# Redesigning a nanobody against the DUF6894 family protein of Roseomonas elaeocarpi

Target, DUF6894 family protein (possibly one domain of it): MPLYYFDTIAGSGLIRDAIGMDYPDDGTARREAIAALPNIAADELPDGDLRIFSVIVRNDKERAIFIADLTLTGRWLR
Starting nanobody: QVQLVESGGGLVQAGDSLRVSCAGSGFDFDDMTLGWFRQAPGKEREFVASILFVNYTEYADSVRGRFTISRDNAESMMYLQMNSLKPEDTAVYYCAAGDYTGLDITEPEDYEYWGQGTQVTVSS

The two are predicted to dock like this:
Amino acid sequence: MPLYYFDTIAGSGLIRDAIGMDYPDDGTARREAIAALPNIAADELPDGDLRIFSVIVRNDKERAIFIADLTLTGRWLR
Amino acid sequence: QVQLVESGGGLVQAGDSLRVSCAGSGFDFDDMTLGWFRQAPGKEREFVASILFVNYTEYADSVRGRFTISRDNAESMMYLQMNSLKPEDTAVYYCAAGDYTGLDITEPEDYEYWGQGTQVTVSS
């Protein structure tokens, strides 16, 4: 199975995945990146109205092939 | 043919603002990490700012809070808005582009393509 890397962007900055994980294809790696975002957001939730969390999928040739973003926005209601 | 062309440099006074631009062509602009570097006379080229294809940005400490990098993928343009300019910001400013690898986006060695530079001069 091909090796994929999952770099994350959150309030703490960019974290490069140097270990990776084996998946059968790009579509499976994409689904896993999307599935990881709620956990990243839960660990990093900021005080604020706008927050963006991202996962970038790199393949075994170190090329970025997919990105997913999760955006939190908020506002006060009167 | 890959090309990066800077524009917008000039002479300004300390405390002024200036916006420099970088036009890219001949490559997949949307997929690239982009950066601004600068070189003052007699000094090594130094990192100023980088922006990933996802609007994640990094800044050198000396410019953080004063400079803003941005990109417009539809126009294949990158910008550097420079506010509260100081004489120490005087340099030739270079735009750069490279593939995203997850490695340090502040290092010039990670960028394959470079512009010819635009001069920014800040007088006191």

Every binding effect described here was computed, not measured in a laboratory. Residues are numbered sequentially along each chain, not by an antibody scheme.

The site on the target is a patch of β-strand carrying the hydrophobic residues I9, L14, I52, I56 and I67, with D7, S54 and R58 among them. Loop residues R16, E62, R63 and A64 add charge and exposed backbone at its edge. In the starting model, the nanobody met this surface with two loops. From CDR2, F53 packed against I56 and I67, V54 against I67, and Y56 against I9, G13 and L14, with its side chain also hydrogen-bonded to the backbone of L14. From CDR3, Y100 lay against D7, L14, I56 and R58 and hydrogen-bonded to D7. The backbone of T101 hydrogen-bonded to R16, and the side chain of L103 rested on R16.

1. The first design carried Y100W in CDR3, and it was a far poorer predicted binder than the starting nanobody, which remained the template. Y100 had combined a hydrogen bond to the target's D7 with packing on D7, L14, I56 and R58. W100 could not be placed reliably, so none of those contacts can be assumed to survive. Tryptophan is aromatic too, but it is bulkier and lacks tyrosine's hydroxyl, which probably cost the fit beside D7.

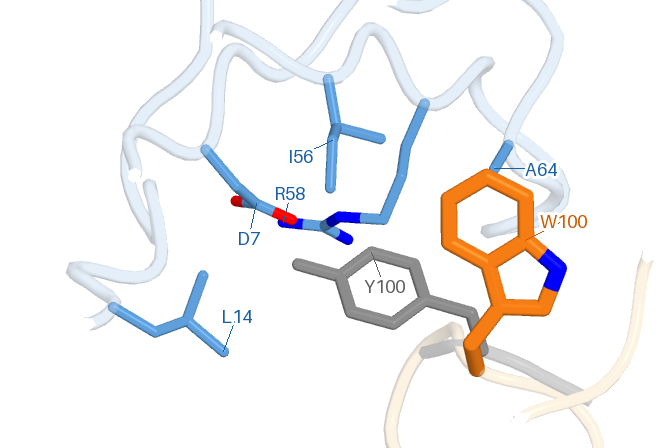
Y100W laid onto the earlier design's pose, with the old side chain in gray, the new one in orange and target residues D7, L14, I56, R58 and A64 in blue. Here and below, any dashes link polar atoms that lie close in one sampled model; a bond that most other predictions lack is treated as absent in the text.

2. V54A, in CDR2, left predicted binding about the same, and the template did not change. V54 had packed on the target's I67. The smaller A54 made only light contact with I9, S54, I67 and D69. Alanine is still nonpolar, which may be why trimming the side chain cost so little here.

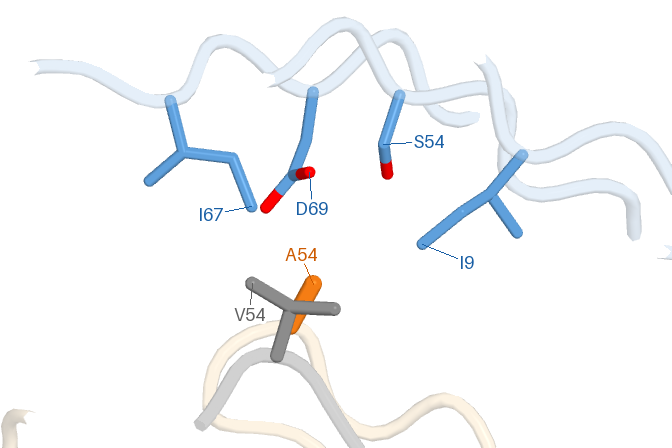
V54A, with target residues I9, S54, I67 and D69.

3. With D104P, near the far end of CDR3, predicted affinity was again essentially unchanged, and the starting nanobody stayed as the template. Neither D104 nor P104 had a lasting contact with the target. A position that faces no target residue would be expected to have little direct influence.

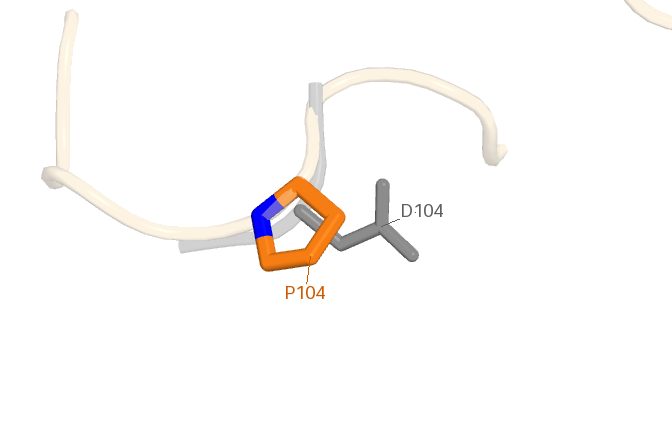
D104P, where no target residue is close enough to be drawn.

4. The triple substitution L52F/Y56L/G102T was predicted to weaken binding severely, and it was not kept. In the template, L52 lightly touched I9 and L14, while Y56 packed on I9, G13 and L14 and its side chain hydrogen-bonded to the backbone of L14. G102, in CDR3, brushed D7, R16 and R58. None of the three new residues had a dependable modelled position. Y56L removes both a ring and a hydroxyl, a plausible source of loss, but this design alone cannot apportion the damage.

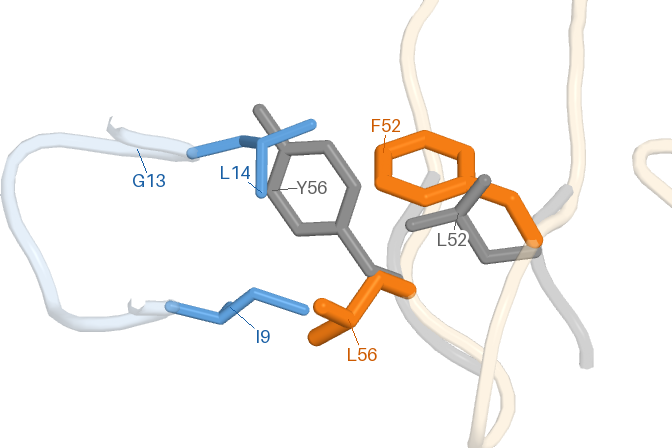
Y56L and L52F laid onto the earlier design's pose, with target residues I9, G13 and L14.

5. L52F, now made alone, also underperformed the template in silico by a wide margin. The substitution was therefore enough by itself to cause a large predicted loss, although the effects of Y56L and G102T remained unresolved. L52 had only grazed I9 and L14, and F52 had no trustworthy placement. Phenylalanine suits a hydrophobic surface in principle, so the likelier problem is its size.

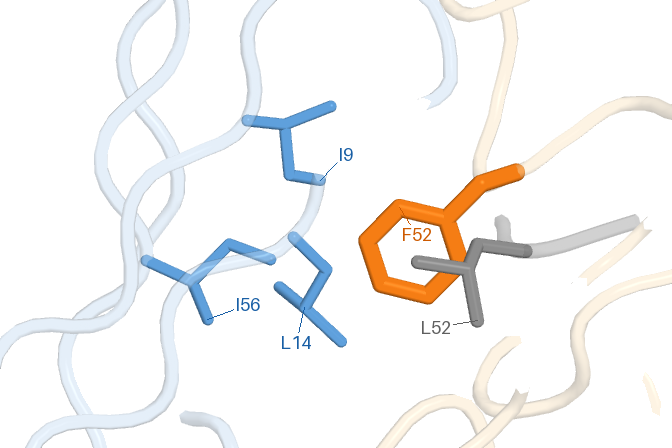
L52F, with target residues I9, L14 and I56.

6. The CDR3 pair D99W/L103G outperformed the template in silico, and both substitutions were carried forward. D99 had lightly touched the target's R63, and W99 did the same. At 103, leucine's side-chain packing on R16 gave way to a hydrogen bond from the glycine backbone to R16. Nearby, T101 gained a backbone hydrogen bond to R58 and packing on E62. Losing the leucine side chain may have let the CDR3 backbone come closer to these charged residues, but the pair was not tested apart.

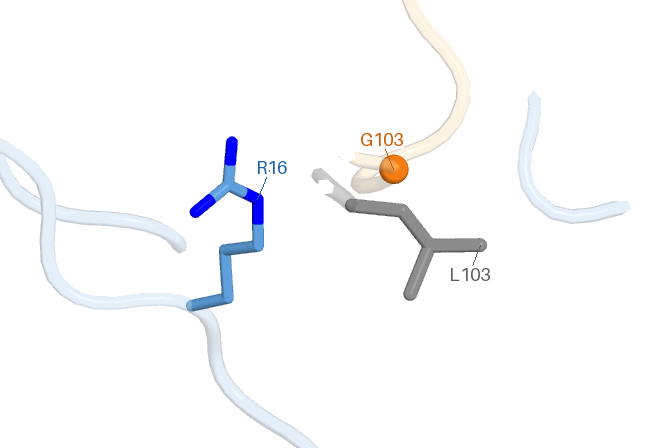
L103G, with target residue R16.

7. T33V, in CDR1, was predicted to bind about as well as the new template, and it was not adopted. Neither T33 nor V33 made a steady contact with the target. The two side chains are similar in size, and the lost hydroxyl had no target partner, which fits the flat result.

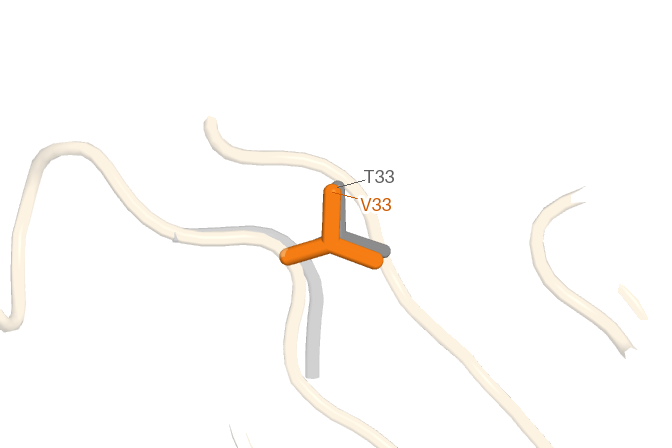
T33V, where no target residue is close enough to be drawn.

8. F53P/V54A/D104P was a better predicted binder than the template, and all three substitutions were kept. F53 had packed on I56 and I67, whereas P53 kept only I67. A54 packed on I67 as V54 had, and residue 104 grazed R16 before and after. The contacts do not explain the gain. V54A and D104P had each been neutral alone in the starting nanobody, which points toward F53P, perhaps because proline stiffens the loop. The background had changed since then, however, so a combined effect is possible.

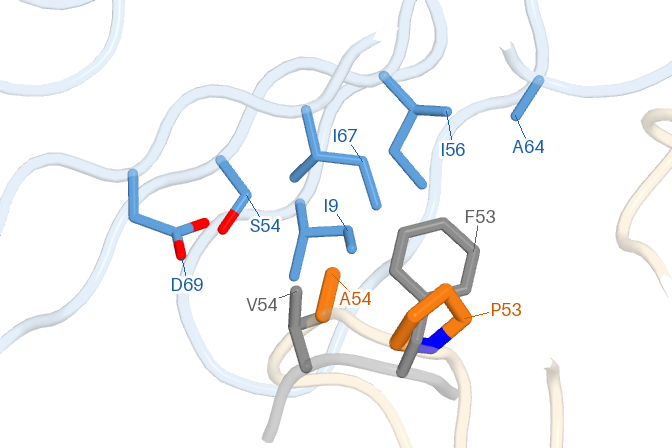
V54A and F53P, with target residues I9, S54, I56, A64, I67 and D69.

9. Y100F/G102Q, both in CDR3, made predicted binding far weaker, and the template was retained. By this stage Y100 hydrogen-bonded to D7, packed on D7, I56, R58 and A64, and shared a backbone-to-backbone hydrogen bond with A64. G102 hydrogen-bonded to R16 through its backbone. Neither replacement could be positioned with confidence. Phenylalanine keeps the ring but not the hydroxyl, so losing the bond to D7 is a reasonable suspect, though G102Q may share the blame.

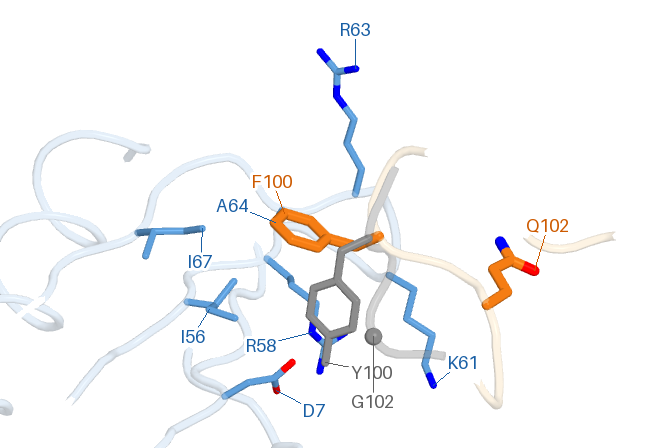
Y100F and G102Q laid onto the earlier design's pose, with target residues D7, I56, R58, K61, R63, A64 and I67.

10. A54M/Y100I/T101S gave a much poorer predicted binder, and nothing was carried forward. The template had A54 on I67, Y100 in its network around D7 and A64, and T101 against E62. All three new side chains were left without a reliable pose. Isoleucine has neither the ring nor the hydroxyl of tyrosine, which may account for much of the loss. The effects of A54M and T101S cannot be separated from it.

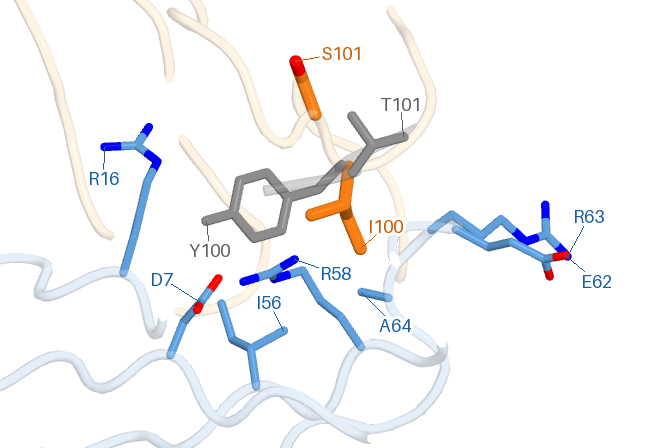
Y100I and T101S laid onto the earlier design's pose, with target residues D7, R16, I56, R58, E62, R63 and A64.

11. P53W/G102W put a tryptophan in each binding loop, and predicted affinity was far lower than the template's. P53 had packed on I67, and G102 had offered its backbone to R16. Neither tryptophan settled into a believable position. The starting nanobody had carried an aromatic residue at 53, so the sheer bulk added at 102 is perhaps the stronger suspect, but the pair was not separated.

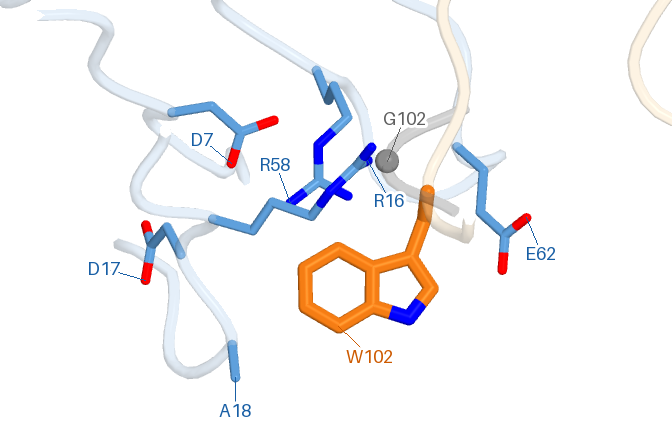
G102W, with target residues D7, R16, D17, A18, R58 and E62.

12. N55Y/Y56F/Y100T was also predicted to weaken binding greatly, and the template stood. N55 had packed on I52, Y56 on I9, S12, G13 and L14, and Y100 on its usual partners around D7. The model gave no dependable placement for any replacement. Threonine retains a hydroxyl at 100 but is too small to replace the tyrosine ring, a likely contributor. N55Y and Y56F cannot be judged from this result.

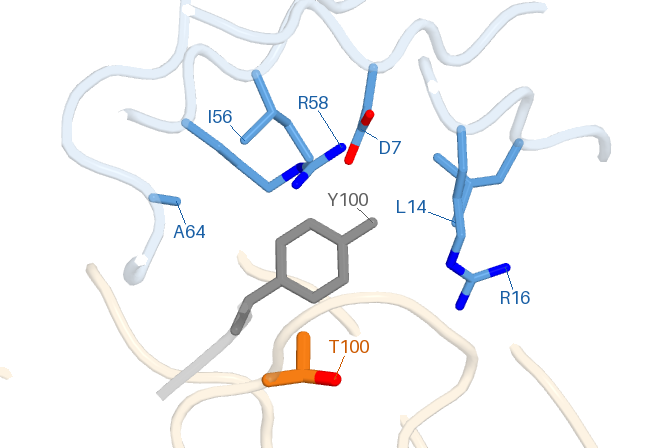
Y100T laid onto the earlier design's pose, with target residues D7, L14, R16, I56, R58 and A64.

13. N55V/T101Q/G102E fell well below the template in predicted binding and was dropped. The residues replaced had packed on I52 (N55), packed on E62 (T101) and hydrogen-bonded through the backbone to R16 (G102). Their replacements had no settled positions. Glutamate could in principle attract R16, but it also brings negative charge near E62, which may have been unfavorable. The design does not show which substitution did the harm.

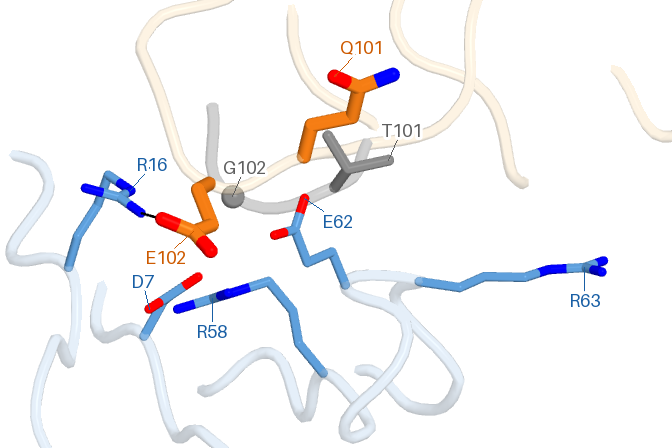
G102E and T101Q, with target residues D7, R16, R58, E62 and R63.

14. Y56S/Y100D removed a tyrosine from each loop, and the result was a far poorer predicted binder. Y56 had covered I9, S12, G13 and L14, while Y100 had bonded to D7 and packed around it. Neither S56 nor D100 could be placed with any certainty. Aspartate at 100 would bring a second negative charge toward D7, so repulsion probably contributed, alongside an unknown share from Y56S.

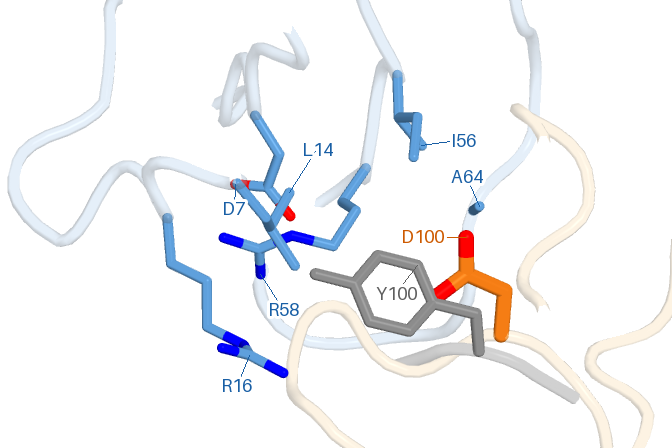
Y100D laid onto the earlier design's pose, with target residues D7, L14, R16, I56, R58 and A64.

15. Y100F/T101L underperformed the template in silico by a large margin, and neither substitution was kept. Y100 had held D7 and A64, and T101 had packed on E62. The modelled positions of F100 and L101 were too uncertain to interpret. As in the earlier design with Y100F, the missing hydroxyl may have mattered, but T101L also put a greasy side chain beside an acidic residue, and the two effects are entangled.

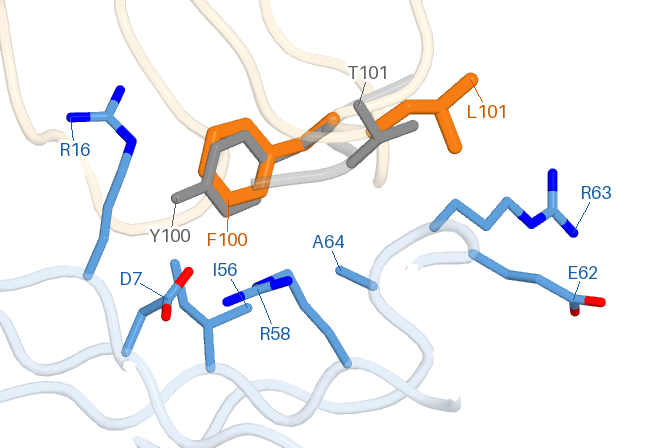
Y100F and T101L laid onto the earlier design's pose, with target residues D7, R16, I56, R58, E62, R63 and A64.

16. P53Y/E58F, both in CDR2, made predicted binding much weaker, and the template was unchanged. Y53 still packed on I67 as P53 had, while residue 58 exchanged a light touch on R16 for one on L14. Y100 gained packing on L14. Against that, A54 lost its packing on I67, N55 on I52 and Y56 on S12. The loss of these neighboring contacts is the likeliest explanation, though either substitution could have caused it.

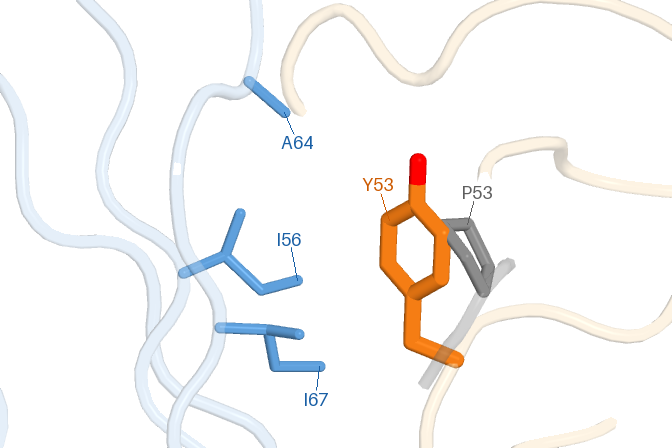
P53Y, with target residues I56, A64 and I67.

17. M32Y, in CDR1, was a better predicted binder than the template and was carried forward. Neither M32 nor Y32 had a steady contact with the target, so any benefit must be indirect. Elsewhere, the side chain of W99 gained a hydrogen bond to the backbone of A64, while A54 lost its packing on I67. The new bond may account for some of the improvement, but how residue 32 brought it about is unclear.

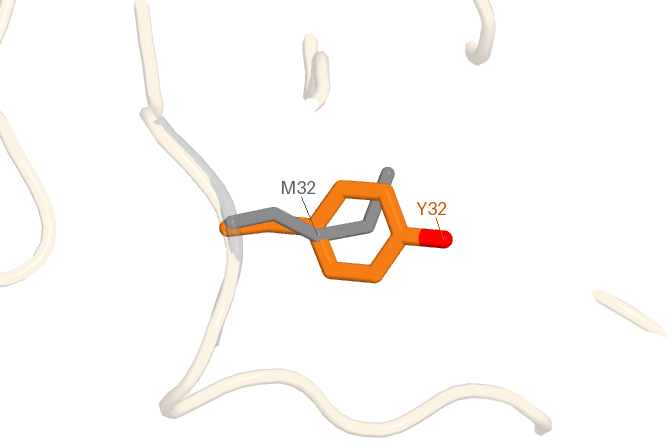
M32Y, where no target residue is close enough to be drawn.

18. A54G/G102S was predicted to weaken binding strongly, so the template with M32Y was retained. Residue 54 made only light contacts before and after. At 102, the backbone hydrogen bond to R16 was replaced by hydrogen bonds to E62, one of them backbone to backbone, and by packing on E62. Y100 gained packing on R16, and T101 a backbone hydrogen bond to it. P53 lost its packing on I67, and N55 on I52. The lost hydrophobic packing in CDR2 may have outweighed the new polar contacts.

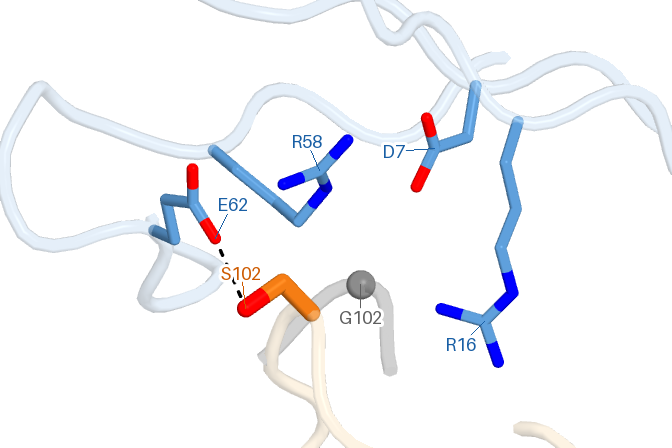
G102S, with target residues D7, R16, R58 and E62.

The best design overall was therefore the one reached with M32Y, which also carries F53P, V54A, D99W, L103G and D104P. It is predicted to bind far better than the starting nanobody.

Final nanobody: QVQLVESGGGLVQAGDSLRVSCAGSGFDFDDYTLGWFRQAPGKEREFVASILPANYTEYADSVRGRFTISRDNAESMMYLQMNSLKPEDTAVYYCAAGWYTGGPITEPEDYEYWGQGTQVTVSS

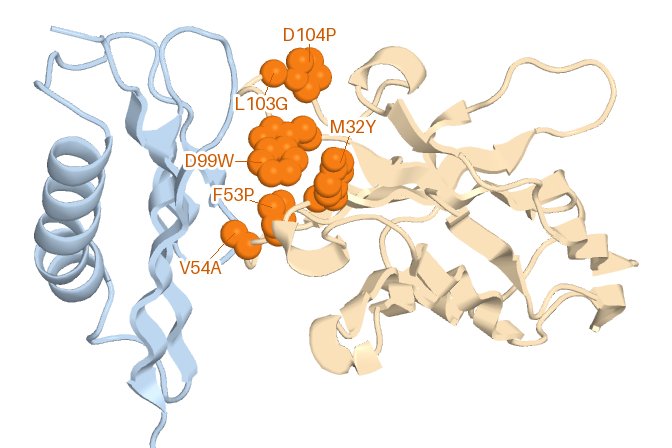
The whole final complex, with the target in pale blue, the binder in pale orange and the side chains that differ from the start as orange spheres.

What this target wants from a binder, according to the predictions, is a hydrophobic CDR2 surface over the strands and a CDR3 that handles the charged edge largely through its backbone. Y100 is the clearest anchor. It needs both an aromatic ring and a hydroxyl to meet D7, I56, R58 and A64. Tryptophan failed there alone, and phenylalanine, isoleucine, threonine and aspartate all failed in combinations.

In CDR2, position 52 favors leucine over the larger phenylalanine, which was costly by itself. Tyrosine at 56 covers I9, G13 and L14, and every design that replaced it did badly, though never as a single change. N55, which packs on I52, is likewise best left alone on similarly mixed evidence. Proline at 53 is favored, with tyrosine and tryptophan there appearing only in poor combinations. A small nonpolar residue is enough at 54.

In CDR3, glycine at 102 and 103 lets the backbone hydrogen-bond to R16. Every design that added a side chain at 102 lost heavily, always alongside other changes. T101, beside E62, is also safer kept. Tryptophan at 99 can pack on R63 and bond to the backbone of A64. Away from the direct contacts, D104P and T33V changed little alone, yet M32Y helped, so positions outside the interface still deserve testing. The changes to avoid first are those that remove the Y100 hydroxyl or ring, or that add bulk at 52 or 102.